The target is a HigA family addiction module antitoxin from an unclassified Pseudomonas.

Target sequence: MSSTQRVDQGLPQNGMPYIHPGEVLREEFMVPAALGPKDLADILGVSEQLIADVVEERCGVTPDLAQHLAGVLKTSADFWNRLQSTYEERKASTGGEASSDGSSGSGA

Starting binder sequence: SDEIFFLSKAIQYLFEKLYDKIKEGFKELKKEGKNYDEIKEVVLEDVVELYNELVEELGIEDEEDRKNIKMLFMIYYRILIRRLAQ

The two are predicted to dock like this:
Amino acid sequence: MSSTQRVDQGLPQNGMPYIHPGEVLREEFMVPAALGPKDLADILGVSEQLIADVVEERCGVTPDLAQHLAGVLKTSADFWNRLQSTYEERKASTGGEASSDGSSGSGA
Amino acid sequence: SDEIFFLSKAIQYLFEKLYDKIKEGFKELKKEGKNYDEIKEVVLEDVVELYNELVEELGIEDEEDRKNIKMLFMIYYRILIRRLAQ
């Protein structure tokens, strides 16, 4: 090992993958359906930049976006909210960072 | 709320128990020269019995919960295998 600690290559401490919801959206829904960010944004009625930011893992999935995704993708809104909560919980416990760069600093 | 945290904890428990078997299976099949799709399929088959036992142990009996936990597990599983292949 060139590193002295376990590098997060998807090999988490408790065996659960360290996964951003954007990776799930991109790899499990968009790629199989041949949808780009613009295509999905048009279907959802949201901005292309929002979808691009999520799939590039620059921001998370908000409850509002989760509802839009559930209306189009055969998932519940809770599915996306759980992915986001799991990501935030894992990030806080693993990385020691108090907060992710949330897309919104106001409210909650 | 409680349901969100419950399924999140269930997935964490499943991977805590299955991770070594997944990792070892991946490593063995990669050494045998199996391709990514073969490894993904065979490793999953190898862990399915233990997965089912763990779901029973967790007391997840509701059909919708079982469906949701399986969907989440499969998504996380595919991402884990993809990362092991890097």

Every structure here is a computer model, and each verdict on whether binding improves, declines or holds is likewise calculated, not measured.

The first mutant, Y76L, is predicted to be harmless. On binder helix 3, the tyrosine lies against target M16, P17, I19 and L83, whereas leucine reaches only I19. Binder M71 and I75 pick up packing on target T75 and F29, which may compensate. The starting design remains the running best.

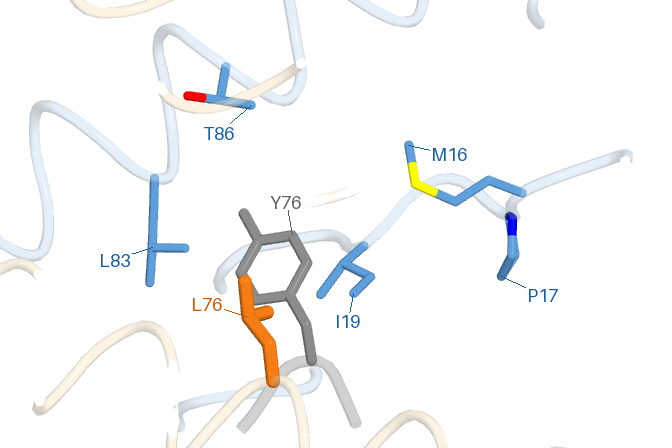
Binder Y76L near target M16, P17, I19 and L83, with the old side chain in gray, the new one in orange and target residues in blue. The close-ups each come from a single predicted structure, whose polar contacts are dashed; the text counts only contacts that most of the models share.

E3D, near the start of helix 1, has a neutral predicted effect and is set aside. The glutamate has no lasting contact with the target, and the shorter aspartate only grazes target R82.

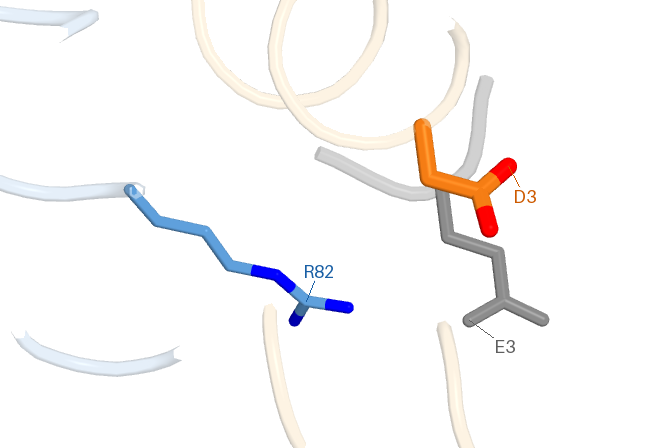
Binder E3D beside target R82.

R83Y, on helix 3, is expected to bind about as well as the running best. The arginine forms a salt bridge with target E23 and a hydrogen bond to the backbone of target Y18. Tyrosine instead rests against target P17 and E23 and hydrogen-bonds to the latter, while the binder shifts and gains polar contacts along helix 1. A positive charge seems dispensable here, but the mutation is not kept.

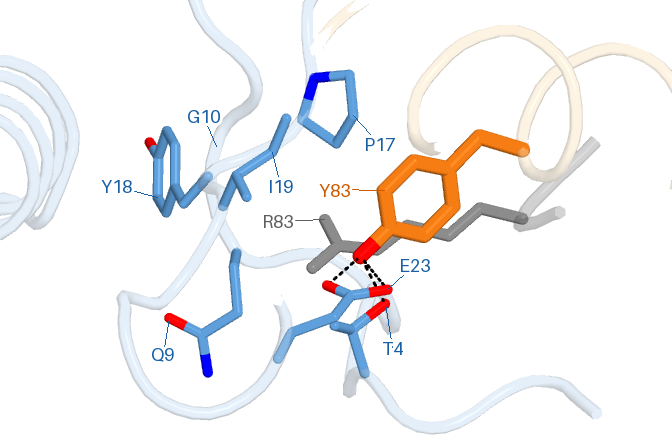
Binder R83Y with target P17, Y18, I19 and E23.

N68D is predicted to be helpful. The asparagine on helix 3 only brushes target R82, while aspartate, similar in size but negatively charged, forms a salt bridge with it. That pairing is a plausible source of the gain, although binder E16 also finds target R90 and binder D20 finds target N14. This mutant becomes the running best.

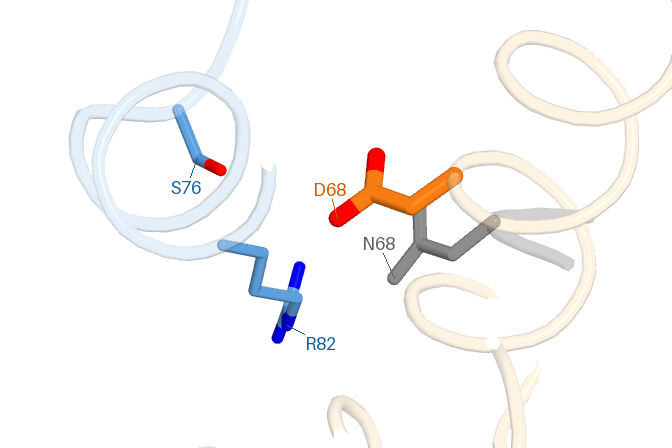
Binder N68D with target S76 and R82.

For D20Y, on helix 1, the predicted effect is neutral. The aspartate hydrogen-bonds to target N14, which the bulkier tyrosine hardly reaches, and binder E16 loses its salt bridge to target R90. New packing by binder F15 and E16 on target I19 and M16 may offset these losses. D20 stays.

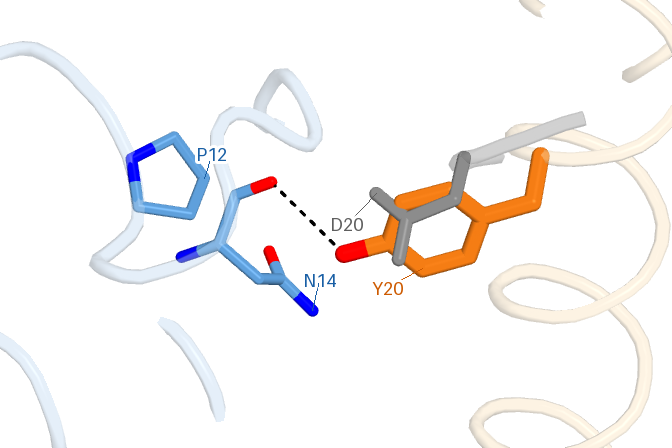
Binder D20Y near target P12 and N14.

K17R is expected to leave binding essentially unchanged and is not adopted. It exchanges one long, positive side chain for another on helix 1, and neither holds a steady contact with the target.

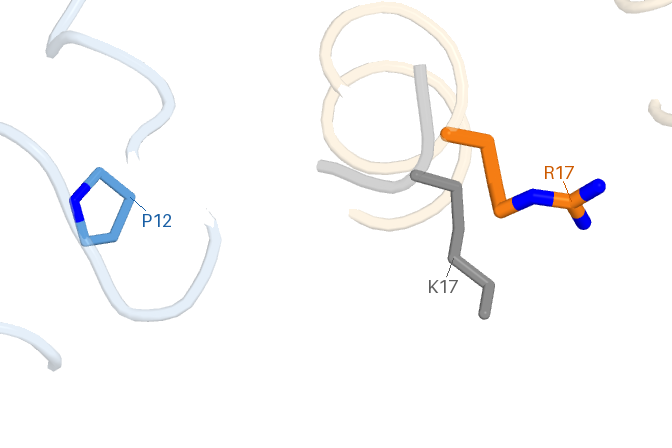
Binder K17R near target P12.

The mutant I11L+Q12N is expected to be a stronger binder. Position 11 only skims target R82 with either side chain. At position 12, glutamine makes glancing contact with target E89 and R90, whereas the shorter asparagine settles against target T86. Binder E16 and L80 also gain packing on target R90 and M16. A closer fit of helix 1 may be responsible, but neither mutation is tested alone. Both enter the running best.

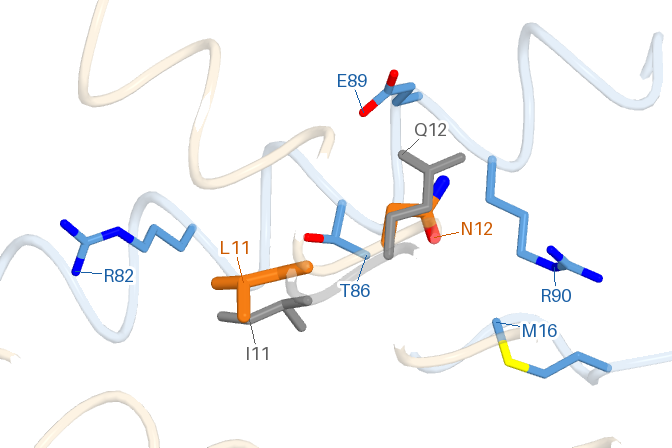
Binder I11L+Q12N with target M16, R82, T86, E89 and R90.

S8P+Y76R is predicted to be very harmful. Beforehand, S8 sits loosely by target R82, S85, T86 and E89, and Y76 lies against target I19 and L83. The mutant has no reliable bound arrangement from which to read new contacts. Proline can disrupt helix 1, and arginine would bring charge into a hydrophobic patch, so either could be at fault. The pair is discarded.

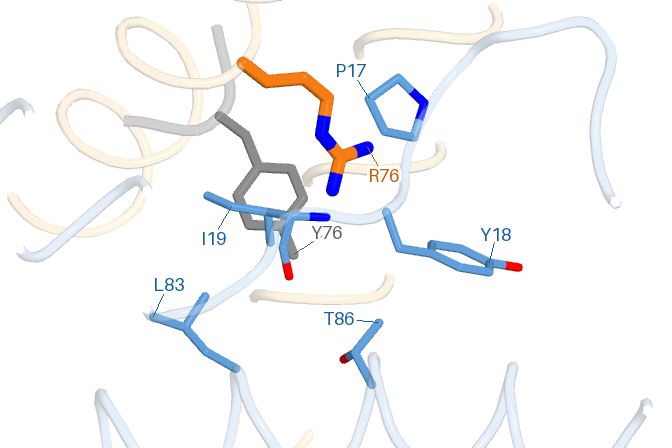
Binder Y76R with target P17, Y18, I19, L83 and T86.

The predicted effect of F15L+L72I is positive. On helix 1, leucine keeps the phenylalanine's contact with target M16 but gives up target T86. On helix 3, isoleucine retains the packing on target F79 and L83 and adds target R82. Binder N12 gains a hydrogen bond to target E89 and binder Y76 returns to target M16, while several contacts with target N14 disappear. The reshaped hydrophobic face may seat better, though the credit cannot be divided. This is the new running best.

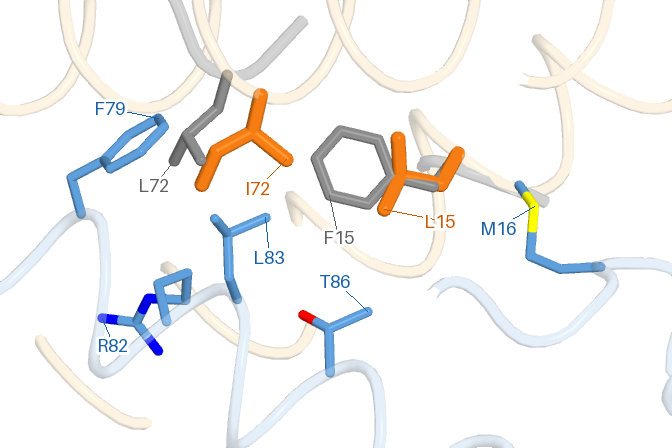
Binder F15L+L72I with target M16, F79, R82, L83 and T86.

E16Q+Y19F, both on helix 1, is predicted to be harmless. Glutamine replaces the salt bridge to target R90 with a hydrogen bond, and phenylalanine covers target G15, M16 and P17 just as tyrosine does. With both contact sites preserved, the charge and the hydroxyl appear to matter little. Neither mutation is carried forward.

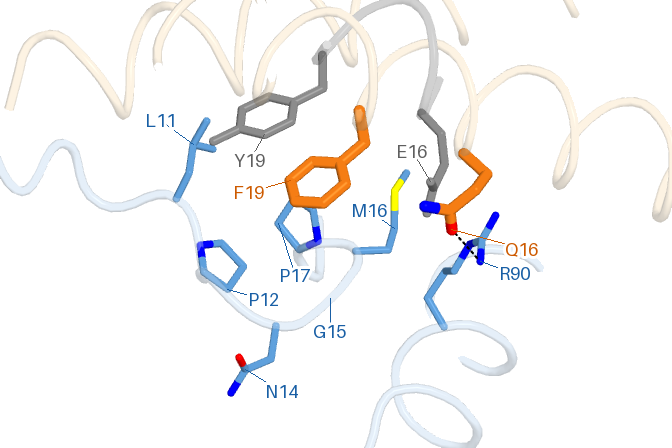
Binder E16Q+Y19F with target N14, G15, M16, P17 and R90.

R82I, on binder helix 3, has a neutral predicted effect. In the running best this arginine only grazes target E27 and E28, so little is lost when isoleucine makes no lasting contact. Binder E16, Y19 and D20 regain their contacts with target N14, yet the running best stands.

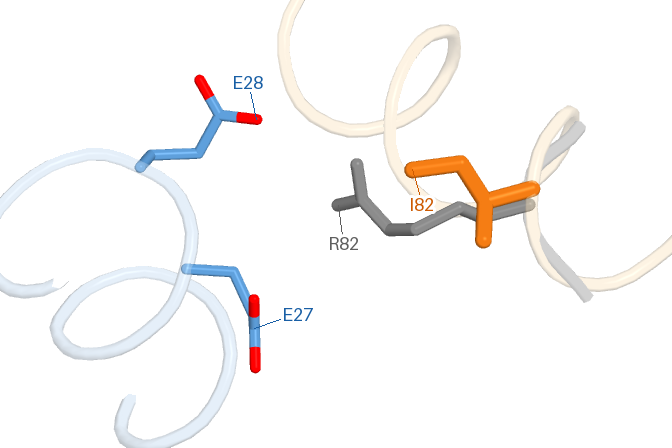
Binder R82I near target E27 and E28.

R83K is expected to give a stronger binder. Lysine preserves the salt bridge to target E23 and trades the hydrogen bond to the target Y18 backbone for packing on target P17. Binder E16, Y19 and D20 again recover target N14, but they also do so in the neutral R82I, so that is unlikely to be the whole explanation. Since tyrosine at 83 also reaches P17 without benefit, lysine's advantage may lie in combining that packing with a charge pair. K83 joins the running best.

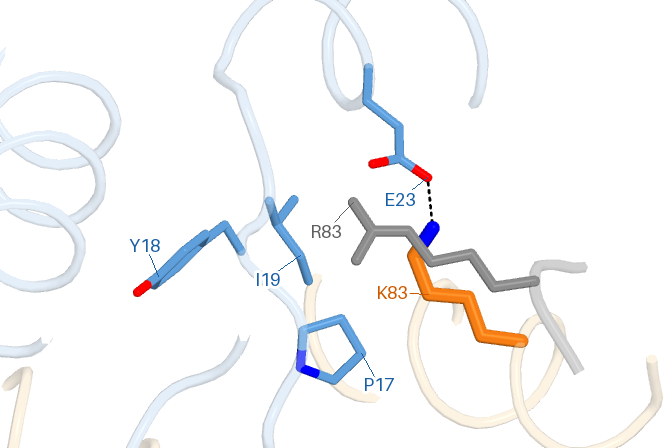
Binder R83K with target P17, Y18, I19 and E23.

K9Q+D20P is predicted to be harmful and is dropped. Position 9 has no steady target contact before or after. Proline at 20 loses the hydrogen bond to target N14, and the bonds from binder S8 to target E89 and from binder K23 to the N14 backbone go too. D20Y gives up the same position 20 bond without a predicted cost, so distortion of helix 1 by proline is a likelier cause, though K9Q cannot be excluded.

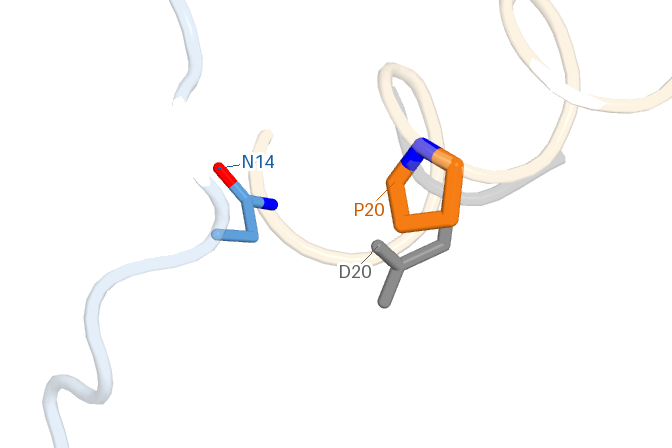
Binder K9Q+D20P, shown at position 20 beside target N14.

Y76F+R78Y is expected to be a weaker binder. Phenylalanine at 76 stays on target I19 and exchanges target M16 for L83, while tyrosine at 78 abandons the salt bridge to target E28 and finds no replacement. Given the earlier tolerance of leucine at 76, the lost charge pair is the more likely culprit, but the two mutations are not separated. Both are left behind.

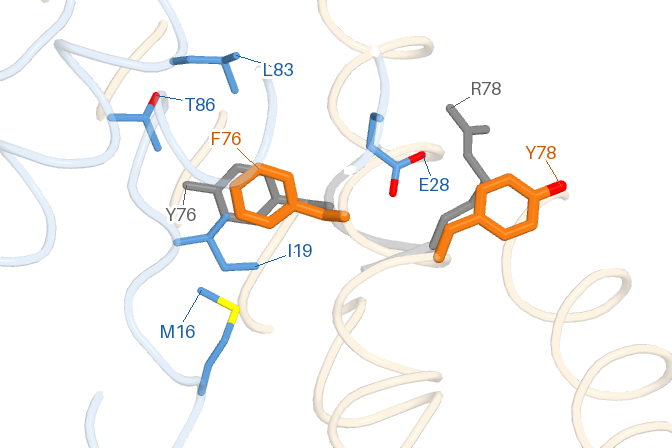
Binder Y76F+R78Y with target M16, I19, E28 and L83.

The predicted effect of L80F, on helix 3, is negative. Leucine and phenylalanine both lie against target M16, P17 and I19, so the contacts at this position do not explain the decline. Binder Y76 loses target M16, which may mean that the larger ring crowds its neighbor. L80 is retained.

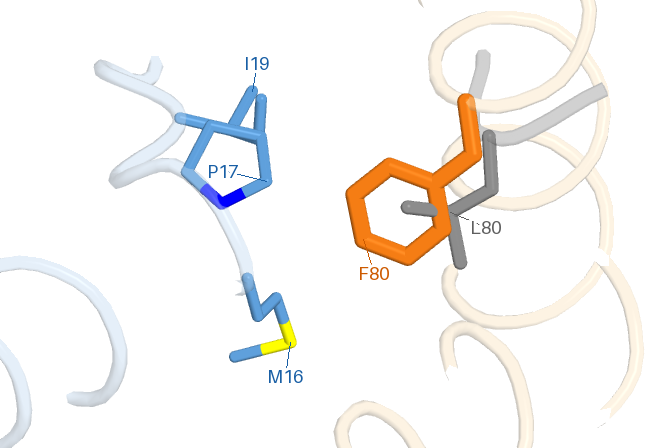
Binder L80F with target M16, P17 and I19.

R82K is predicted to be harmless. In the current running best, binder R82 forms a salt bridge with target E28, whereas lysine merely brushes target E27. As with R82I, this position seems to contribute little, perhaps because binder R78 already pairs with E28. The running best is unchanged.

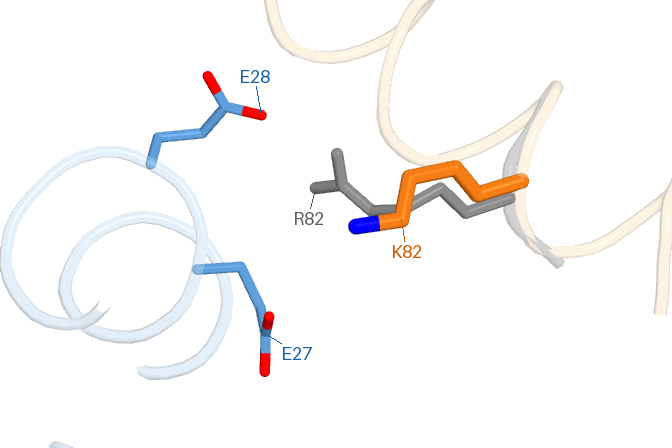
Binder R82K near target E27 and E28.

I79Y is expected to be a much weaker binder and is rejected. The isoleucine on helix 3 nestles among target I19, E23 and V24. Tyrosine loses V24 and reaches target P17 as the binder moves out of its previous position. Binder L80 comes off target I19, K83 loses its salt bridge to target E23, and K23 lets go of the target N14 backbone. The site appears too tight for so large a ring.

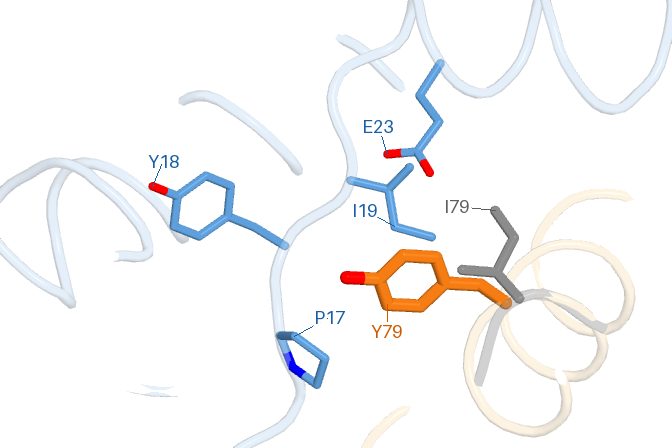
Binder I79Y with target P17, Y18, I19 and E23, with the old binder laid onto the new pose.

For L11R+R82N, the predicted effect is strongly negative. L11 lightly touches target R82 and T86. Its replacement hydrogen-bonds to T86 but presses a positive charge against target R82, which loses its salt bridge to binder D65. Asparagine at binder position 82 gives up target E28. Because isoleucine and lysine are tolerated there, repulsion at position 11 is the more probable cause, although it is not isolated. Neither mutation is kept.

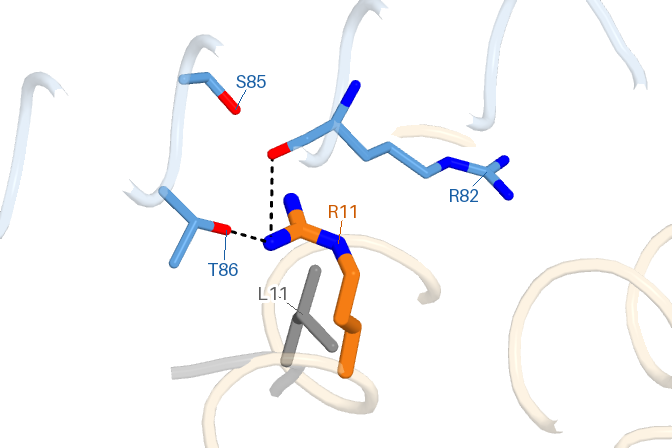
Binder L11R with target R82, S85 and T86.

The best design overall carries I11L+Q12N+F15L+N68D+L72I+R83K. It is expected to be a much stronger binder than the starting design, and its interface is modelled with confidence.

Final binder sequence: SDEIFFLSKALNYLLEKLYDKIKEGFKELKKEGKNYDEIKEVVLEDVVELYNELVEELGIEDEEDRKDIKMIFMIYYRILIRKLAQ

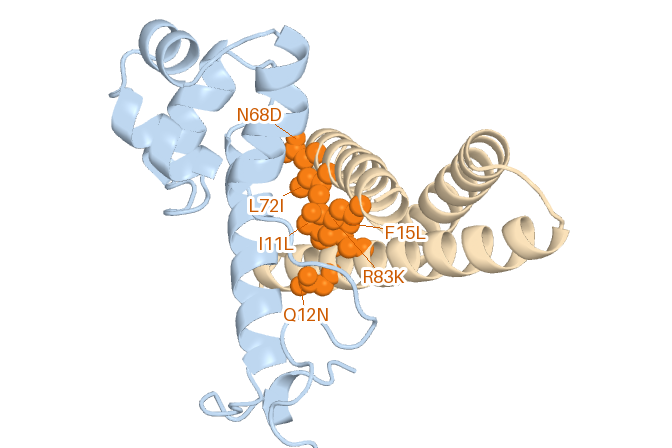
The final complex, with the target in pale blue, the binder in pale orange and the side chains that differ from the start as orange spheres.

The predictions favor a closely fitted hydrophobic face on helix 3. Binder M71, I72 and I75 gather around target F79, while binder Y76, I79 and L80 cover the surface formed by target M16, P17, I19 and V24. Positions 79 and 80 do better with isoleucine and leucine than with the aromatic rings tried, and position 76 accepts tyrosine or leucine. Helix 1 completes the face with L15 on target M16 and an aromatic ring at 19 over target G15, M16 and P17.

Around this core, the predictions favor complementary charges: lysine at binder 83 for target E23, probably arginine at 78 for target E28, and acidic residues at 65 and 68 near target R82. In the final model D65 holds that salt bridge, while D68 hydrogen-bonds to target S76, rests on target F79 and sits close to the like charge of target D78. Small polar residues at binder 8 and 12 supply hydrogen bonds to target E89. Binder positions 3, 16, 17, 20 and 82 allow some variation. The changes to avoid are extra bulk at 79 or 80 and, on the less certain evidence of paired mutations, proline within helix 1 and positive charge at 11 or 76.